# Side-chain changes in a nanobody against a Spirochaetota cofactor biosynthesis domain

The nanobody covers a surface of helix, strand and loop, with a largely nonpolar centre and charged edges, on a dinitrogenase iron-molybdenum cofactor biosynthesis domain-containing protein from Spirochaetota. All structures and binding effects here are computed, and none is measured.

Target sequence: MRIAVIAASEKRSERLTRCAQALSRQFSVEGHVSDFFTTTDSRFSTYDYLVVCSEPSGAGSAMGKKLGVQLSQGGNLVGKRSMAILVKSGLLPRKALANMMKILEKEGMVVTMAELVANEAESAAAAREAPLIRG

Starting nanobody: QVQLVESGGGLVQAGGSLRLSCAASGSTISNYYIGWYRQAPGKQRDFLAVIMLSDITHYADSVKGRFTISRDNAKNTAYLQMNSLKVEDTAVYYCAALRLGRPGLDYWGQGTQVTVSS

The two are predicted to dock like this:
Amino acid sequence: MRIAVIAASEKRSERLTRCAQALSRQFSVEGHVSDFFTTTDSRFSTYDYLVVCSEPSGAGSAMGKKLGVQLSQGGNLVGKRSMAILVKSGLLPRKALANMMKILEKEGMVVTMAELVANEAESAAAAREAPLIRG
Amino acid sequence: QVQLVESGGGLVQAGGSLRLSCAASGSTISNYYIGWYRQAPGKQRDFLAVIMLSDITHYADSVKGRFTISRDNAKNTAYLQMNSLKVEDTAVYYCAALRLGRPGLDYWGQGTQVTVSS
């Protein structure tokens, strides 16, 4: 499959980038074409599957506005199958993940898996469990 | 663990309407994204519509304004109302239930044929 791994957040984060890179590497090890993005790209809609990696904008559960804007500029994502990965930070990581999923849903993305991750190893594990094979 | 059965397909004249049903058993549809897809002979399966857990709906451009997805949780059934049908809407129509989880799972119905005649 062609997979886009997107690290998108209100602020730049080395931890987010490392986790997203670990996902992308794991998909490549499993034989997929995996491209990694840190910024907006008009080509997101051309991929078979999207992996959106983000983090809360602050200590609470808010995600900021940049994630939704960045996705809206990736072409028509309605019906696009996707994974939501939240890098754990702040006090309310489960609520932050729920907020992230609402953002993806507003773009029409079909979230097939949603996970909290703390590090690169958990990120690679999430990639191994991605629902890329139907049934 | 959910089984989906589509019904309501058939032959209809262009400009006509059909309502497709997707009856679910084994689990409640309120826990799933519900989508409608179609596949014409020799074509890829096309996305048509989705209703999210939040009840937000999205449509493919080709059917926006003509098709309406809905669900009735009490009847454990999702629907696709198709109006102003065109010959190019001829296809096998599928519903799908997409459950969030680890691993994520999707379930598909067997499909129902819709044929639109001129």

Numbering runs sequentially along each chain, without an antibody scheme. Residues belong to the binder unless marked as the target's.

Initially, Tyr33 in CDR1 and His58 in CDR2 hydrogen-bond around target Glu105, while framework Phe47 rests against target Val78 and Gly79. CDR3 crosses target Val110 to Met113 and forms salt bridges, including one from Asp106 to target Arg81. Each round modifies the best design so far and is compared with it.

## Round 1: asparagine in place of both Met52 and Gly101

Met52 in CDR2 lies against target Glu105 and Gly108, and Gly101 in CDR3 grazes target Thr112 and Met113. The variant is predicted to bind far worse and is dropped. It has no reliable modelled position, and either mutation could be responsible.

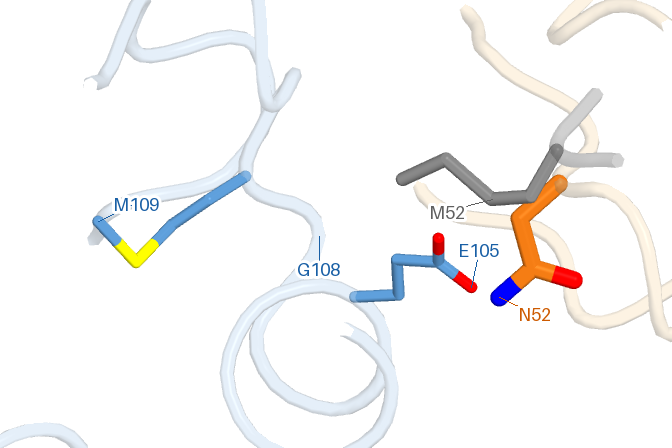
Asparagine in place of Met52 near target Glu105, Gly108 and Met109, with the old side chain gray, the new one orange and target residues blue. Each close-up shows one of several predicted models, with close polar atoms joined by dashes; the text counts only contacts that most of the models share.

## Round 2: alanine in place of Leu98 and Gly104, valine in place of Leu100, serine in place of Gly101

Within CDR3, Leu98 contacts target Val110, and Leu100 meets target Met101, Val111 and Thr112. Both glycines skim target Thr112. Predicted binding is about the same, so the starting design stays. Ala98 largely loses touch, Val100 shifts toward target Met113 and Ala114, and Ala104 reaches target Pro131. Gains and losses may cancel.

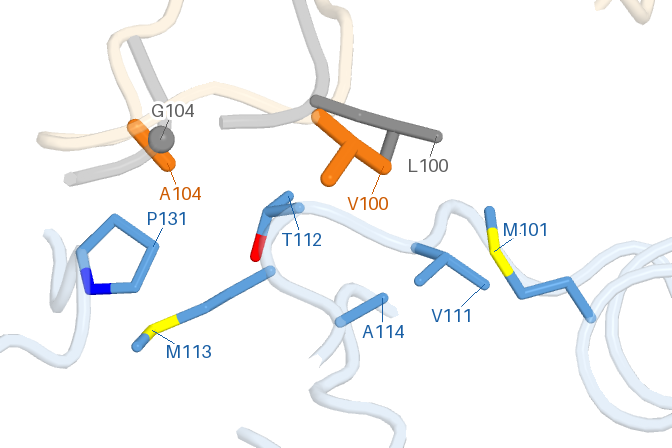
Valine in place of Leu100 and alanine in place of Gly104, with target Met101, Val111 to Ala114 and Pro131.

## Round 3: glycine in place of Asp55

Asp55 in CDR2 has no lasting contact with the target. Its replacement leaves predicted binding essentially unchanged and is not kept. Glycine makes no steady contact either, suggesting that this side chain contributes little.

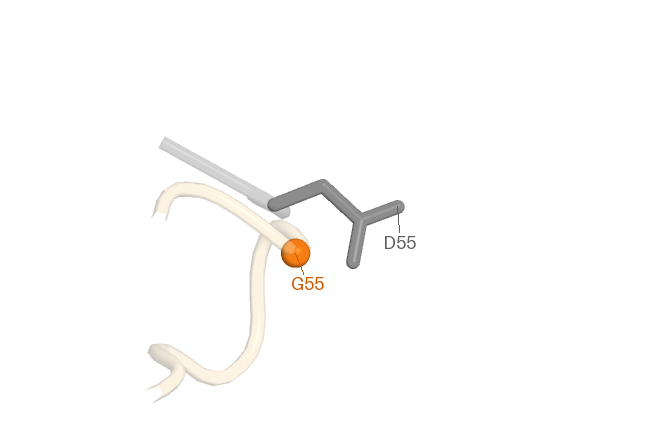
Glycine in place of Asp55, with no target residue near enough to draw.

## Round 4: glutamine in place of Met52, phenylalanine in place of Gly101, glutamate in place of Arg102, valine in place of Gly104

Met52 and the glycines sit as before, while Arg102 in CDR3 forms salt bridges with target Glu115 and Glu129. This combination is predicted to bind far worse, cannot be placed with confidence and is discarded. Glutamate would plausibly repel that acidic pair, although the other mutations may also contribute.

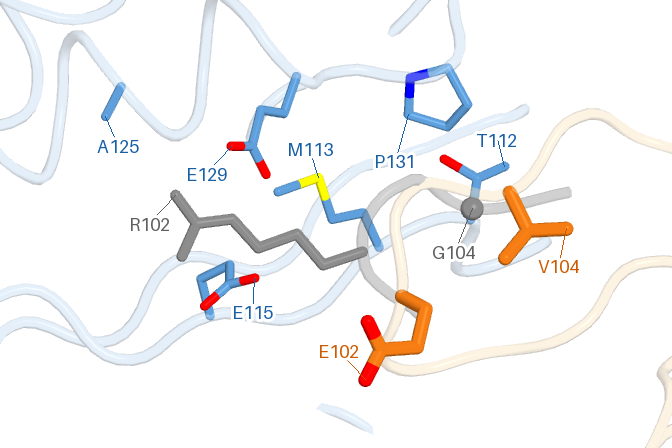
Glutamate in place of Arg102 and valine in place of Gly104, near target Met113, Glu115, Glu129 and Pro131.

## Round 5: tyrosine in place of Leu100

Leu100 sits against target Met101, Val111 and Thr112. With tyrosine, the nanobody is predicted to bind better and becomes the best design so far. The ring keeps those neighbours and adds target Met113 and Ala114, probably burying more of this largely nonpolar patch.

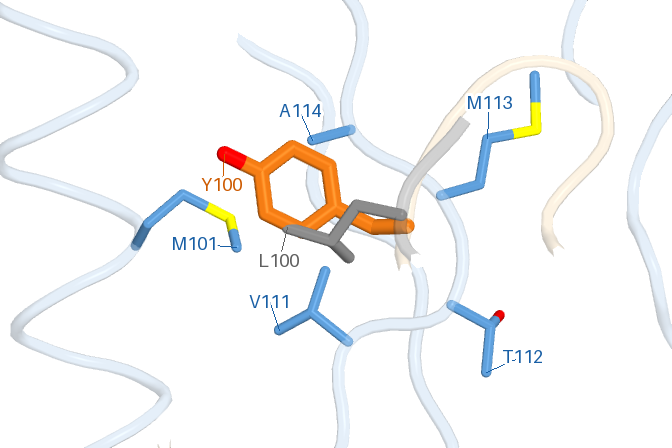
Tyrosine in place of Leu100, beside target Met101 and Val111 to Ala114.

## Round 6: arginine in place of Leu98, valine in place of Gly104

Leu98 covers target Val110, and Gly104 brushes target Thr112 and Pro131. The pair is predicted to bind worse and is set aside. The nanobody shifts, bringing both new residues toward target Gly135, and Phe47 loses target Gly79. Added bulk or charge may displace CDR3, but the mutations' effects cannot be separated.

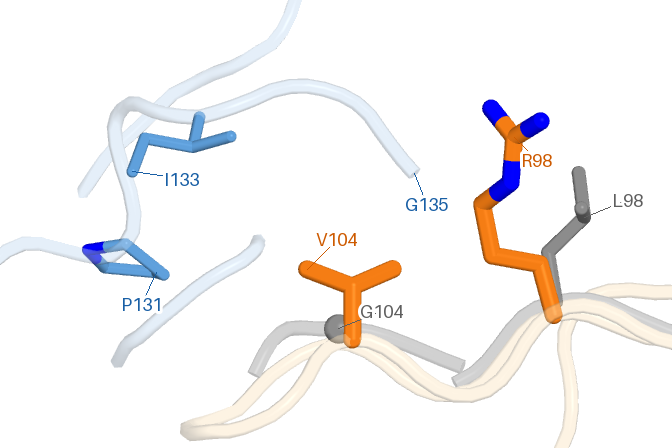
Arginine in place of Leu98 and valine in place of Gly104 near target Pro131, Ile133 and Gly135, with the old binder overlaid on the new pose.

## Round 7: asparagine in place of Met52

Met52 still rests against target Glu105 and Gly108. Mutated at this position alone, the design is predicted to bind far worse, so methionine stays. No dependable pose emerges. A long nonpolar side chain probably fills this spot better than a polar amide, which also fits rounds 1 and 4.

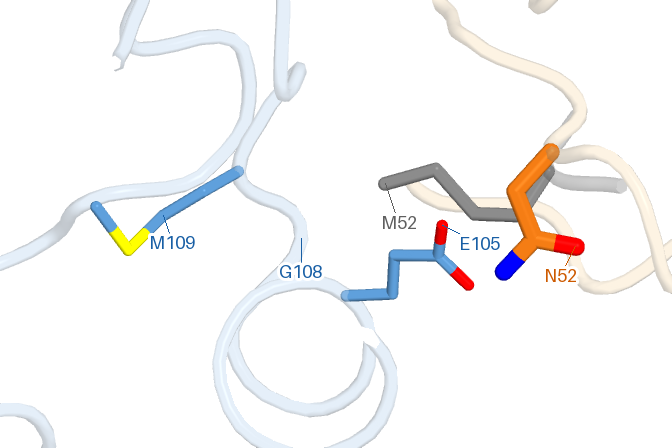
Asparagine in place of Met52, beside target Glu105, Gly108 and Met109.

## Round 8: alanine in place of Gly104

Gly104 makes only glancing contact with target Thr112 and Pro131. The alanine variant is predicted to bind better and is carried forward. Its methyl group settles against target Pro131, although Tyr100 loses target Val111. The space probably suits a small nonpolar group, whereas the larger valine appeared only in combinations that fared worse.

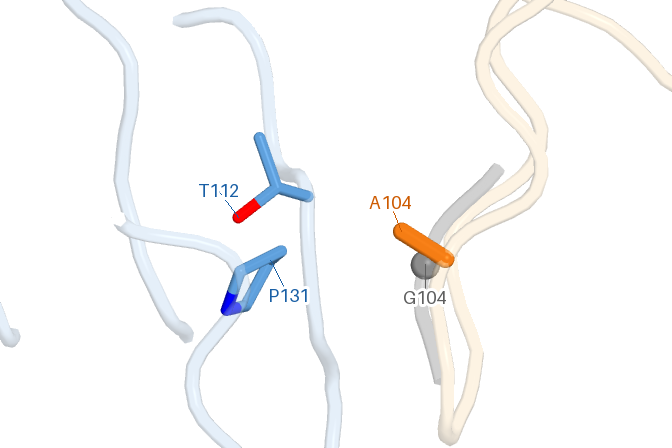
Alanine in place of Gly104, beside target Thr112 and Pro131.

## Round 9: phenylalanine in place of Tyr33, threonine in place of Val50, arginine in place of Ser54, valine in place of Leu98

Tyr33 and CDR2's Ser54 both hydrogen-bond to target Glu105. Val50, also in CDR2, grazes target Val110, and Leu98 now contacts target Thr112. The resulting nanobody is predicted to bind far worse and is rejected. Its position is uncertain. Removing the hydroxyls that engage target Glu105 is a plausible cause, though no mutation is isolated.

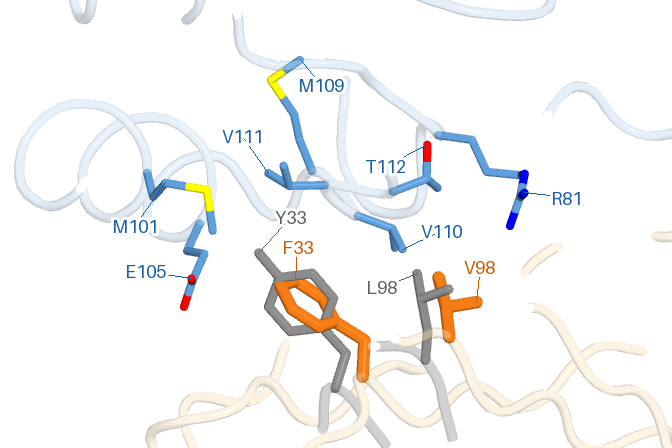
Phenylalanine in place of Tyr33 and valine in place of Leu98, near target Glu105 and Val110 to Thr112.

## Round 10: glycine in place of Pro103

Pro103 in CDR3 has no persistent target contact. With glycine there, the design is predicted to bind worse, and proline is retained. Gly103 only brushes target Glu129, while Ala104 loses target Pro131. In this version of the loop, proline's rigidity may help position its neighbour.

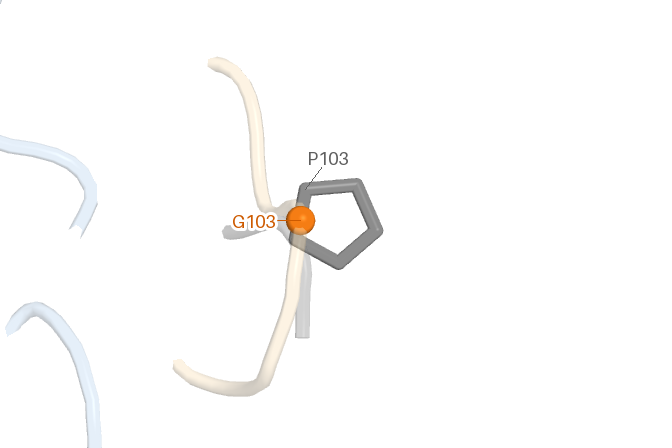
Glycine in place of Pro103, with no target residue within drawing range.

## Round 11: glutamate in place of Arg99, proline in place of Tyr100

Arg99 in CDR3 makes no steady target contact, while Tyr100 spans target Met101 and Thr112 to Ala114. Together the mutations are predicted to bind worse, and neither is adopted. Pro100 keeps only target Met101, Arg102 loses its salt bridge to target Glu129, and Ala104 leaves target Pro131. Either mutation could have rearranged the loop.

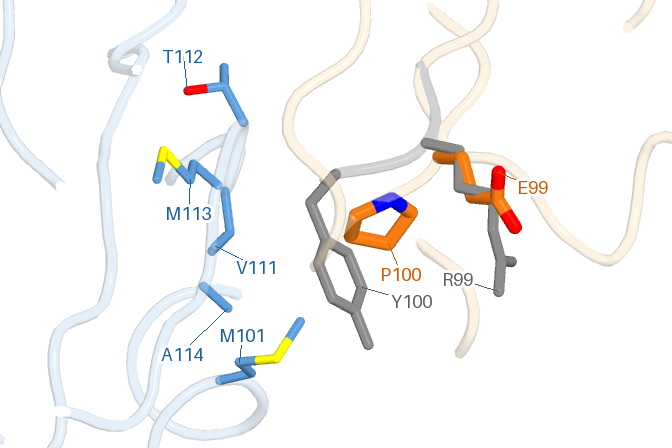
Proline in place of Tyr100 and glutamate in place of Arg99, near target Met101 and Val111 to Ala114.

## Round 12: proline in place of Tyr100, glutamine in place of Leu105

Tyr100 covers the same patch, and Leu105 in CDR3 has no stable target contact. This pairing is predicted to bind better and becomes the best design so far. Pro100 meets target Met101 and Val111, and Tyr33 gains a hydrogen bond to the backbone of target Val111. Gln105 has no steady contact, so contacts explain little of the gain. The contrast with round 11 suggests that Glu99 hurts, Gln105 helps, or both.

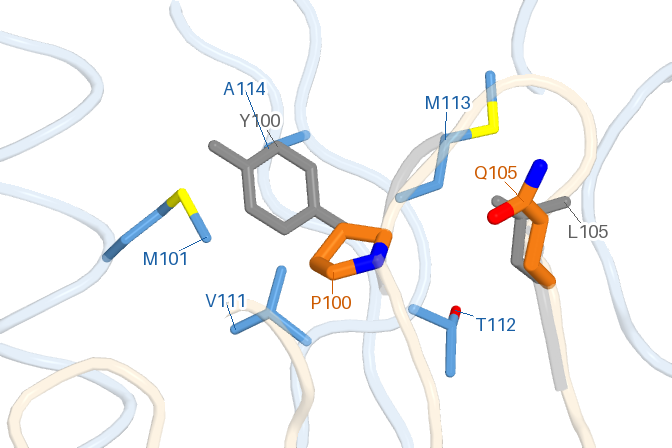
Proline in place of Tyr100 and glutamine in place of Leu105, near target Met101 and Val111 to Ala114.

## Round 13: valine in place of Ile34 and Leu98, serine in place of Gly101, glycine in place of Pro103

Ile34 in CDR1 and Pro103 lack steady target contacts. Leu98 touches target Val110 and Thr112, and Gly101 forms a backbone hydrogen bond with the latter. The new design is predicted to bind better, and all four mutations are kept.

Val98 and Ser101 preserve the contacts with target Thr112, Gly103 forms a backbone hydrogen bond with target Glu129, and Ile56 and His58 reach target Lys106. Tyr33 loses its bond to target Val111. Glycine may suit position 103 better than in round 10 because the surrounding loop has changed, but no single mutation can be credited.

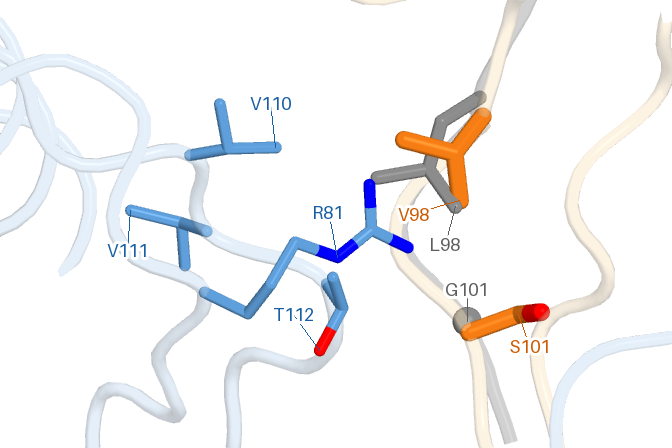
Valine in place of Leu98 and serine in place of Gly101, near target Arg81 and Val110 to Thr112.

## Round 14: phenylalanine in place of His58, leucine in place of Val98

His58 hydrogen-bonds to the backbone of target Glu105 and Gly108, and Val98 contacts target Thr112. The variant is predicted to bind worse and goes no further. Leu98 keeps that contact, and Phe58 lies along target Val78 and Glu105 to Gly108. Phenylalanine cannot supply histidine's hydrogen bonds, which is the likelier explanation.

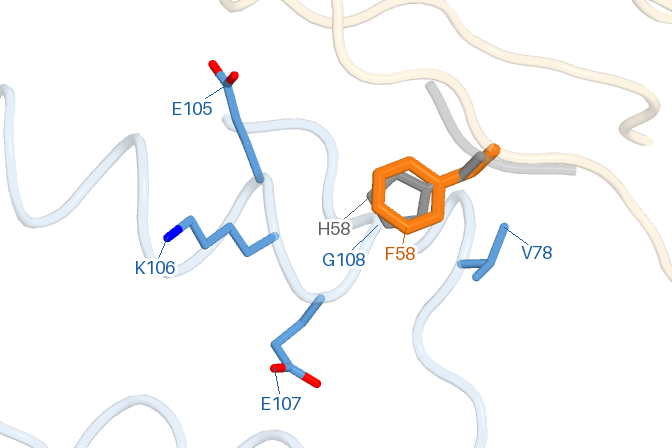
Phenylalanine in place of His58, beside target Val78 and Glu105 to Gly108.

## Round 15: phenylalanine in place of Ile56, isoleucine in place of Pro100, threonine in place of Ser101, tryptophan in place of Arg102

Ile56 in CDR2 meets target Lys106, and Pro100 meets target Val111. Ser101 bonds to the backbone of target Thr112, and Arg102 pairs with target Glu115. These mutations are predicted to bind far worse and are not retained. Phe56 and Ile100 touch more of the target, but the salt bridge disappears, as do the backbone bonds at positions 101 and 103. Extra nonpolar contact apparently cannot compensate.

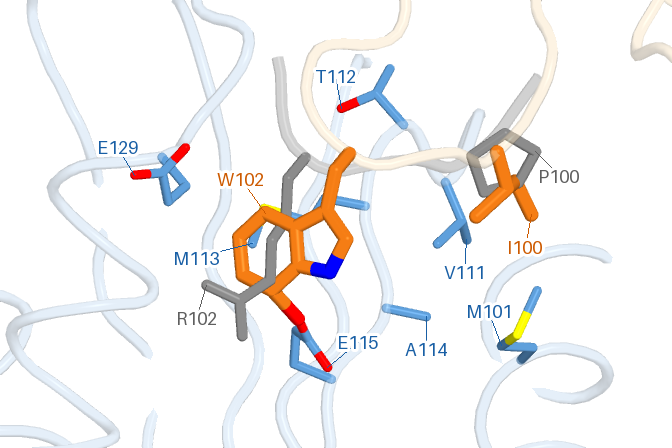
Tryptophan in place of Arg102 and isoleucine in place of Pro100, near target Met101, Val111 to Glu115 and Glu129.

## The final design

The round 13 design is the overall best, carrying Val34, Val98, Pro100, Ser101, Gly103, Ala104 and Gln105. It is predicted to bind far better than the starting nanobody, with a confidently modelled interface.

Final nanobody: QVQLVESGGGLVQAGGSLRLSCAASGSTISNYYVGWYRQAPGKQRDFLAVIMLSDITHYADSVKGRFTISRDNAKNTAYLQMNSLKVEDTAVYYCAAVRPSRGAQDYWGQGTQVTVSS

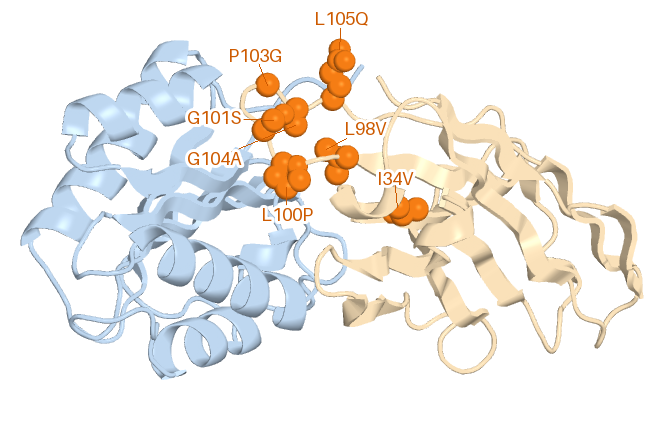
The final complex, with the target pale blue, the binder pale orange and side chains that differ from the start as orange spheres.

## What this target wants from a binder

Around target Glu105 and Gly108, the predictions favor hydrogen-bonding side chains at Tyr33, Ser54 and His58, alongside the long nonpolar Met52. Phe47 covers target Val78 and Gly79, and complementary charges sit at the edges, with Arg102 facing target Glu115 and Asp106 facing target Arg81.

In CDR3, they favor a small nonpolar residue at 104 against target Pro131, a ring such as tyrosine or, in the right context, proline at 100, and a backbone able to bond with target Thr112 and Glu129. They argue most directly against a polar amide at 52. Combined mutations also caution against removing the charge at 102, stripping hydrogen-bonding groups from 33, 54 or 58, and adding bulk at 104.